Substitutions in a minibinder against a DUF1993 domain-containing protein

The starting design is a helical minibinder of 64 residues that sits against a DUF1993 domain-containing protein mainly through its second and third helices. Nothing here rests on binding measurements; every structure and outcome is a prediction.

Target sequence: MVLSWQDAFEILSTQSSKQTVNMPLSLYDTSIPVFIRGLTSLSHILTTAEKHASENSIPEVDIMEARLAPDMLPFQFQIWTICNTAKNSLVRLAGTESIPTADDQKTFKTMQERIKATIDILQAAGREQFEGAETKEVTMVIAKQERKFTGLSYLTTFAIPNFYFHVMAAYAILRMKGVPIGKGDYLAGGQS

Starting binder sequence: MFLSEIQEYYLDLLEKGAMTADEVELFMEELSEDQEGIDTEEEYEEYEEIVEAARERLRELQEQ

Structure prediction before any mutation:
Amino acid sequence: MVLSWQDAFEILSTQSSKQTVNMPLSLYDTSIPVFIRGLTSLSHILTTAEKHASENSIPEVDIMEARLAPDMLPFQFQIWTICNTAKNSLVRLAGTESIPTADDQKTFKTMQERIKATIDILQAAGREQFEGAETKEVTMVIAKQERKFTGLSYLTTFAIPNFYFHVMAAYAILRMKGVPIGKGDYLAGGQS
Amino acid sequence: MFLSEIQEYYLDLLEKGAMTADEVELFMEELSEDQEGIDTEEEYEEYEEIVEAARERLRELQEQ
């Protein structure tokens, strides 16, 4: 007996009442896994950088204070901003209570601890906390000017771009210092 | 980074030693929301000085 497309559609529609087949894509799906993957890659890159620094007798401070240009900000600032952007995105989109974290990590060890803690915070987030986030008003103060977003425009025009701007800056500083990492480590570090 | 009036108030309390460890940690978290907007060396140096002062105070409170 050949199943007709009408029979298949009715089966799928019945299952949809239990699985919410027509539920729209959540900002959870486009934020939390993205940030966790990026933080995982960053941790892998830092492990490689620490090994390189040890093997070549490069003091940690020479990595932590390294910059791509004299007027760009140092490696440690890149790590702080990556972690802050990921955590603050969760707070802004999901209304989660902020967990205090100081911007004071200046060693590979303390940076890895912060990255792990940030991943743990993101992993604890529930997808249901993001209901309605797409149209939620998000307000930031940047350069003393108030900037208003929807949750969607916040994520797509600030949070994701800012996160990866600083991940790329961190990667590029390490690459300039001779750390043996490539695009694969940036895109899929710890998995590729 | 330009501090808000409330952040300037907390910085003054910090310098006077009038904050608890929990209040220092909360102040540093509030600064982290402003940190994402830092783009210049001057802003970074100001932020770093405030964070280091808060860290030093927190160490003093934890040594009591």

On the binder's helix 2, E29 pairs with target K87, Q35 meets target F77, T81 and N84, and E36 reaches target T85, N88, R92 and F158. Binder I38, in the following loop, rests on target F77. Helix 3 lays Y44 against target L73, P74, F77 and W80 and Y47 against target D103, while its E41, E48 and R55 form salt bridges with target R67, K106 and D104, respectively. Each mutant is made from the best design so far, called the parent, and substitutions always refer to the binder.

Q35L is predicted to impair binding. The glutamine on helix 2 hydrogen-bonds to target T81 and N84 while lying against F77 and T81. Leucine has no polar group to make those bonds and only grazes target F77 and D103, so it seems to give up the amide's interactions for little in return.

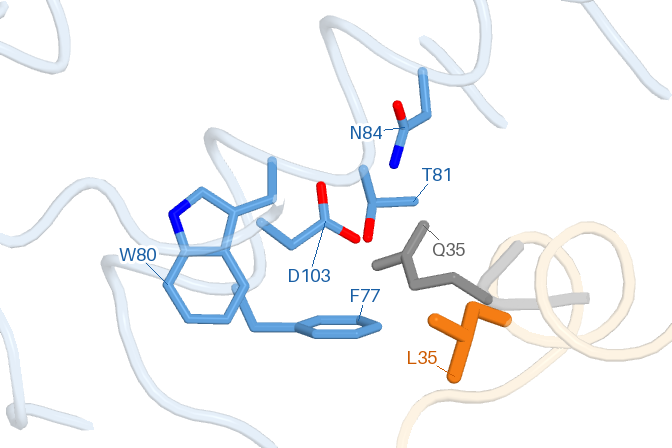
Q35L near target F77, T81, N84 and D103, with the old side chain gray, the new one orange and target residues blue. Only one of the repeated predictions is pictured each time, with dashes for its possible hydrogen bonds; some don't hold up in repeat predictions, and the text doesn't count them.

E25L comes out ahead in the prediction. Glutamate at this helix 2 position hardly reaches target P100, whereas leucine settles against it, as binder M28 now does too. A proline ring offers a nonpolar surface, which plausibly suits leucine better than a charged group. Binder S4 also gains contact with target V141, and binder S32 a backbone hydrogen bond with target N88. This mutant becomes the parent.

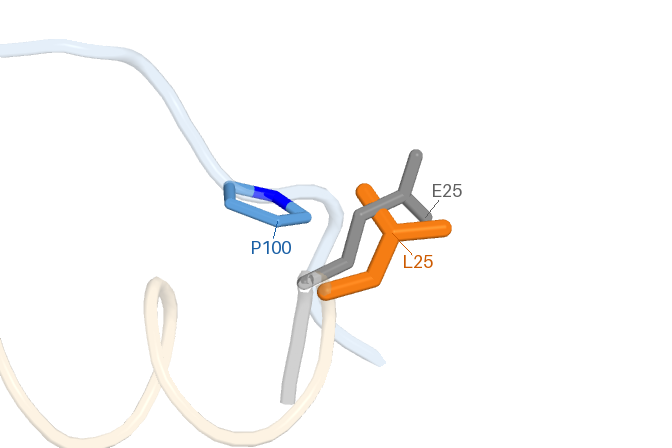
E25L beside target P100, with the earlier binder superimposed on the new pose.

L25F+E29Q+Y47E underperforms by a wide margin in silico. Phenylalanine still covers target P100, but Q29 trades the salt bridge with target K87 and the hydrogen bond to S98 for a bond to N88. On helix 3, E47 loses the tyrosine's hold on target D103, and the two acids may repel each other. Either loss could matter, and their effects cannot be separated here.

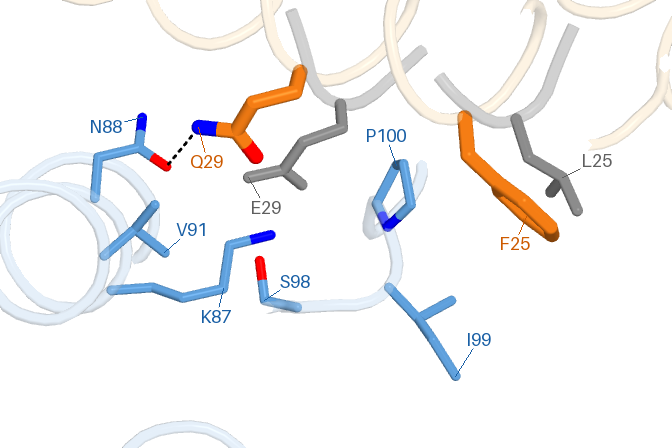
E29Q and L25F with target K87, N88, S98 and P100.

S4D+Q35S comes out behind in the prediction. Aspartate in the binder's N-terminal loop lets go of target V141. Serine 35 is polar but apparently too short to reproduce glutamine's hydrogen bonds to target T81 and N84, and it merely brushes the surface.

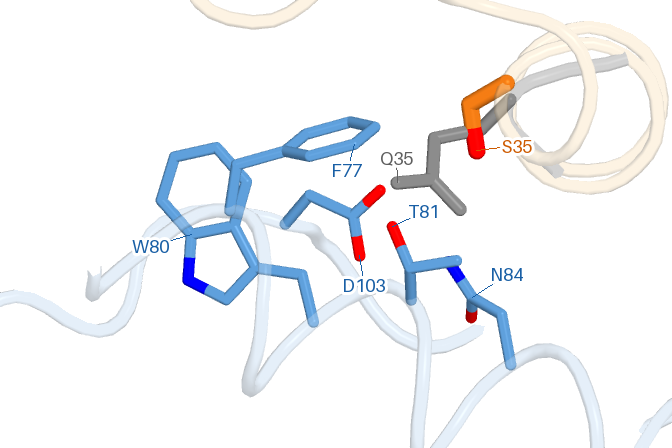
Q35S among target F77, T81, N84 and D103.

E29D+E36L is predicted to impair binding severely. The mutant cannot be placed reliably on the target, so only the parent's contacts offer clues. There, E36 hydrogen-bonds to target T85 and N88 and pairs with R92, none of which leucine can do. Aspartate 29 keeps its charge but has less reach toward target K87.

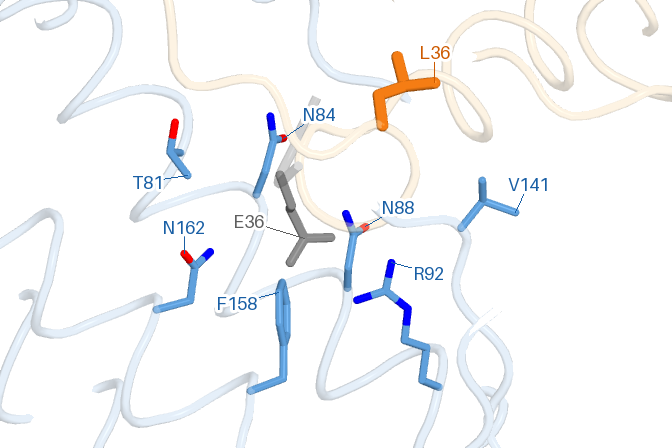
E36L near target N84, N88, R92 and F158, with the mutant superimposed on the parent's pose.

With S4D+S32D, the design underperforms in silico. This time D4 stays against target V141. On helix 2, D32 exchanges serine's hydrogen bonds with target N88 for a salt bridge with K87 and contact with P100, while binder E29 loses its links to target K87 and S98. The two acids may compete for the same lysine, so the new salt bridge need not be a net gain.

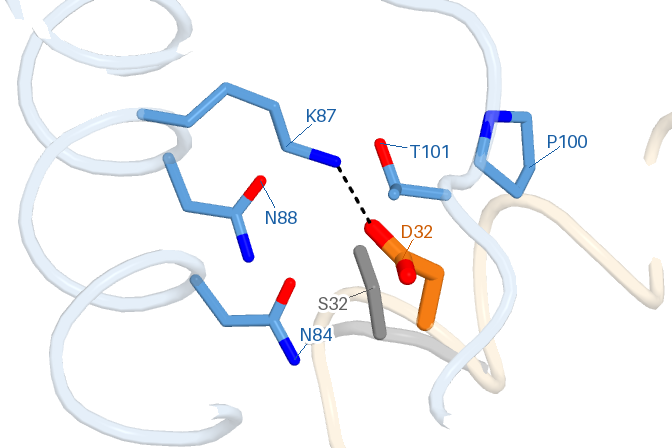
S32D with target K87, N88 and P100.

M1G+S32N+Q35N is predicted to impair binding. Glycine preserves the backbone hydrogen bond with target K144, N32 adds bonds to target K87 and the T101 backbone, and N35 keeps glutamine's partners and also bonds to target D103. Elsewhere, binder S4, E33 and E36 lose contact with target V141, R92 and N84, respectively. With so much gained locally, the contacts do not readily explain the result.

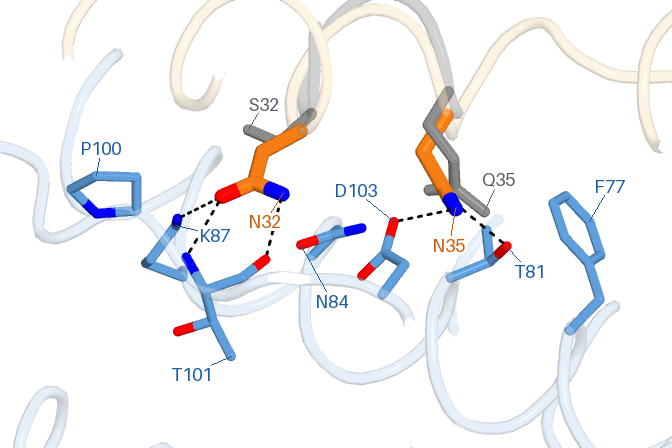
Q35N and S32N among target T81, N84, K87, T101 and D103.

Y44I falls far behind in the prediction. The parent's tyrosine on helix 3 spans target L73, P74, F77 and W80 and hydrogen-bonds to Q76; with isoleucine, no dependable binding arrangement emerges. Being hydrophobic is evidently insufficient here. This patch probably needs the broad ring, its hydroxyl, or both.

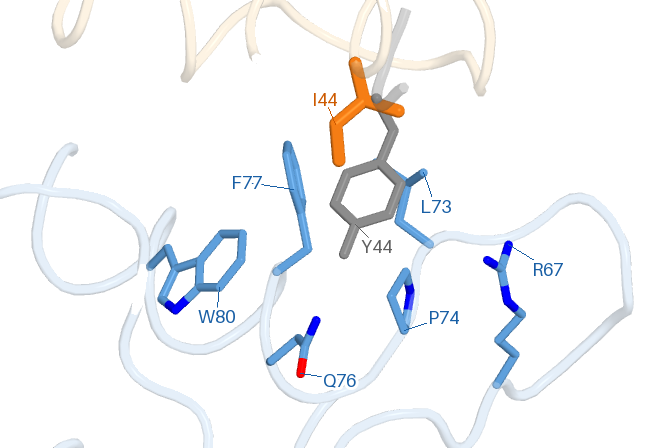
Y44I with target L73, P74, Q76, F77 and W80.

E36Y+D39E+T40S greatly underperforms the parent in silico. Its position on the target is uncertain. In the parent, loop residues D39 and T40 only skim the region around target L73, so suspicion falls on the bulky, neutral tyrosine replacing the glutamate that engages target T85, N88 and R92. The loop substitutions may nevertheless contribute.

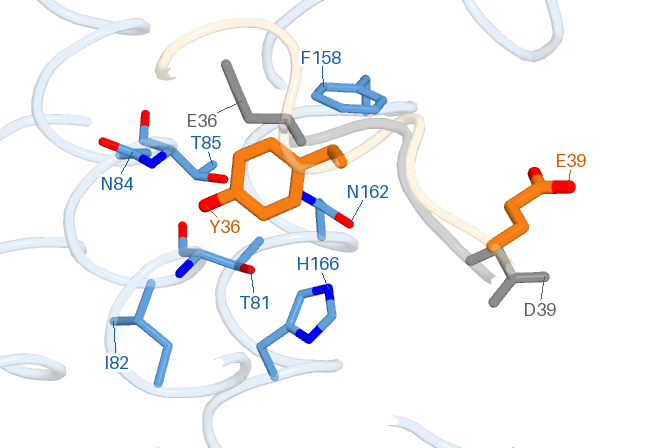
E36Y and D39E with target N84, T85, F158 and N162, the mutant overlaid on the parent's pose.

I38P+Y47Q+R55I is predicted to impair binding sharply. No trustworthy complex is available to inspect, but each replaced residue has a partner in the parent: I38 lies on target F77, Y47 bonds to target D103, and R55 pairs with target D104. Proline may distort the loop, glutamine lacks the ring, and isoleucine cannot form a salt bridge.

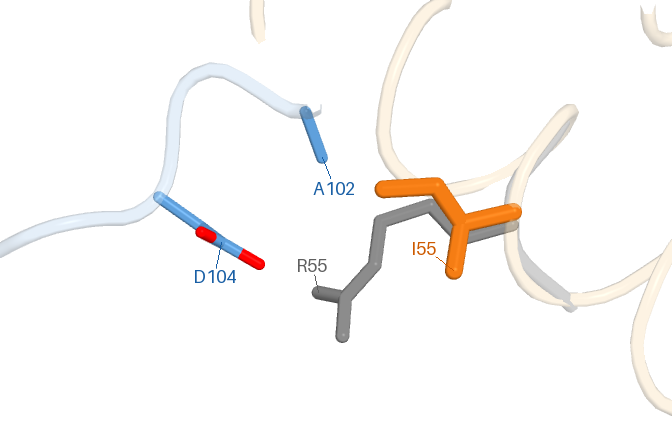
R55I near target A102 and D104, with the mutant placed on the parent's pose.

E8M+E33M comes out behind in the prediction. On helix 2, methionine 33 extends the glutamate's contact with target R92 to N88 and V91. However, methionine 8 on helix 1 gives up a salt bridge with target K144, and binder E29 loses its own with target K87. The added packing may not repay the lost charge pairs.

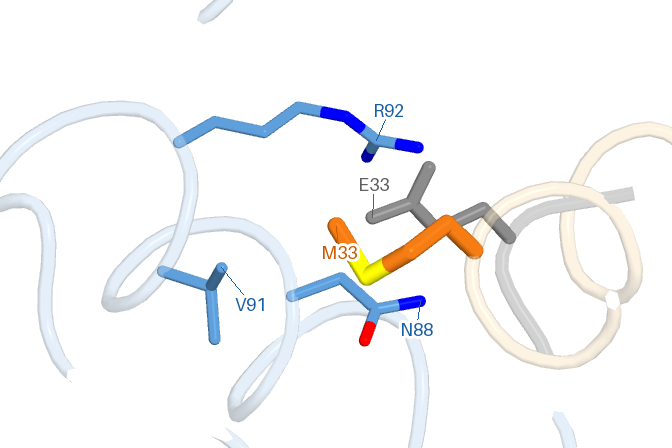
E33M beside target N88, V91 and R92.

S32N+E41P outperforms the parent in silico. Asparagine keeps the backbone hydrogen bond with target N88, leans on N84, and bonds to K87 and the backbone of T101, as suits an amide that can both donate and accept. Proline replaces the salt bridge to target R67 with packing against D71 and L73, and it sits at the start of helix 3, where its rigid ring is generally well tolerated. S32N also appeared in a mutant that fell behind, and neither substitution is tested alone. Both are carried forward in the new parent.

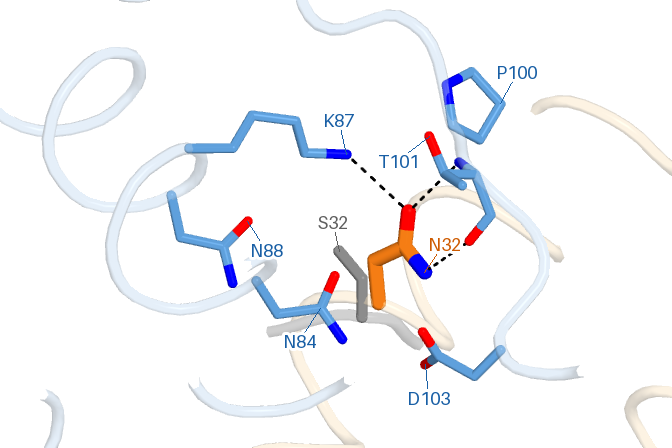
S32N among target N84, K87, N88 and T101.

Y47H is predicted to impair binding. Tyrosine both touches and hydrogen-bonds to target D103, while histidine finds no lasting partner, probably because it is shorter. Helix 2 is affected as well, with binder M28 losing contact with target P100 and A102.

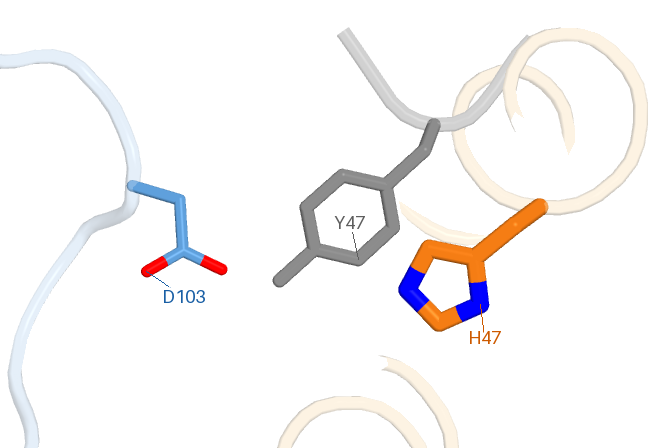
Y47H beside target D103.

E36D comes out far behind in the prediction. Aspartate retains the salt bridge with target R92 and contacts with N88 and F158, and gains a backbone hydrogen bond with N162, but it no longer engages T85. Binder M28 also leaves target P100 and A102, and binder N32 loses its packing against target N84. A side chain shorter by one methylene may force helix 2 to shift, so charge alone appears insufficient.

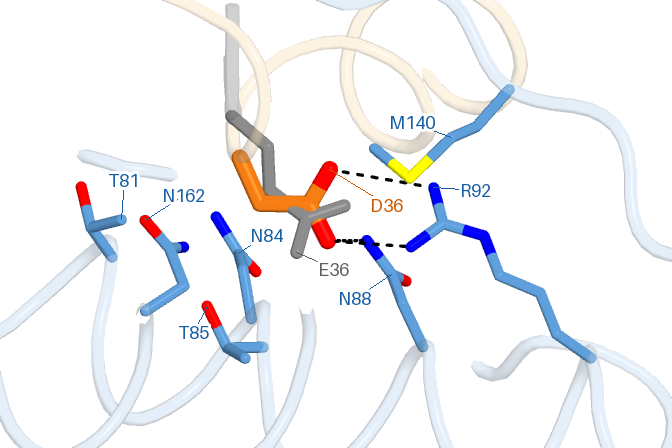
E36D with target T85, N88, R92 and N162.

M1G+A21E+M28I is predicted to improve binding. On helix 2, isoleucine keeps methionine's contacts with target P100 and A102 and adds T101. Glycine 1 loses only a faint touch on target K144, and binder position 21 has no stable target contact before or after. A closer fit of I28 to the target loop is the most visible explanation, although it is not isolated. All three substitutions are kept.

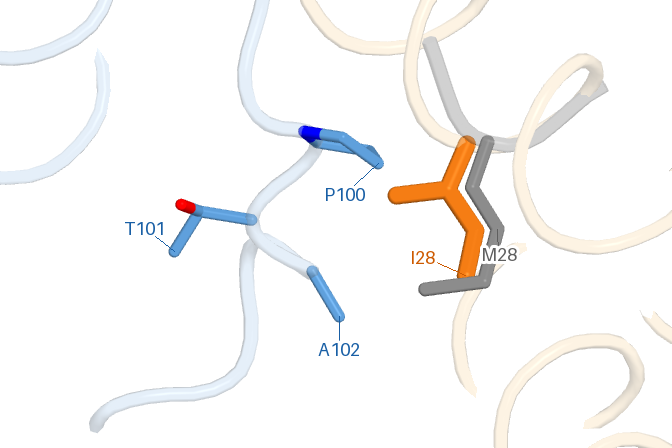
M28I against target P100, T101 and A102.

The best design overall carries M1G+A21E+E25L+M28I+S32N+E41P and comes out far ahead of the starting design in the prediction, with a confidently modelled interface.

Final binder sequence: GFLSEIQEYYLDLLEKGAMTEDEVLLFIEELNEDQEGIDTPEEYEEYEEIVEAARERLRELQEQ

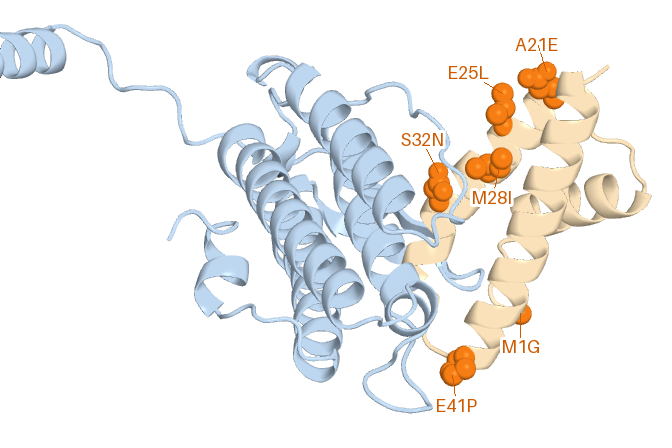
The final complex, with the target pale blue, the binder pale orange and side chains that differ from the start as orange spheres.

The predictions favor a binder with a polar center flanked by nonpolar packing. At the center, they favor glutamate at binder position 36, reaching target T85, N88 and R92, and glutamine at 35, bonding to target T81 and N84. On helix 3 they favor tyrosine at 44 for the patch around target F77 and W80, and tyrosine at 47 for target D103. On the other flank, leucine at binder position 25 suits target P100. Binder I28, N32 and P41 are supported only in combination, as is keeping E29, I38 and R55.

The predictions disfavor shortening the side chains at binder positions 35, 36 and 47, even when polarity or charge survives, and replacing hydrogen-bonding residues at 35, 36 or 44 with aliphatic ones. They also suggest caution with an extra acid near target K87, where a new contact may simply displace an existing one.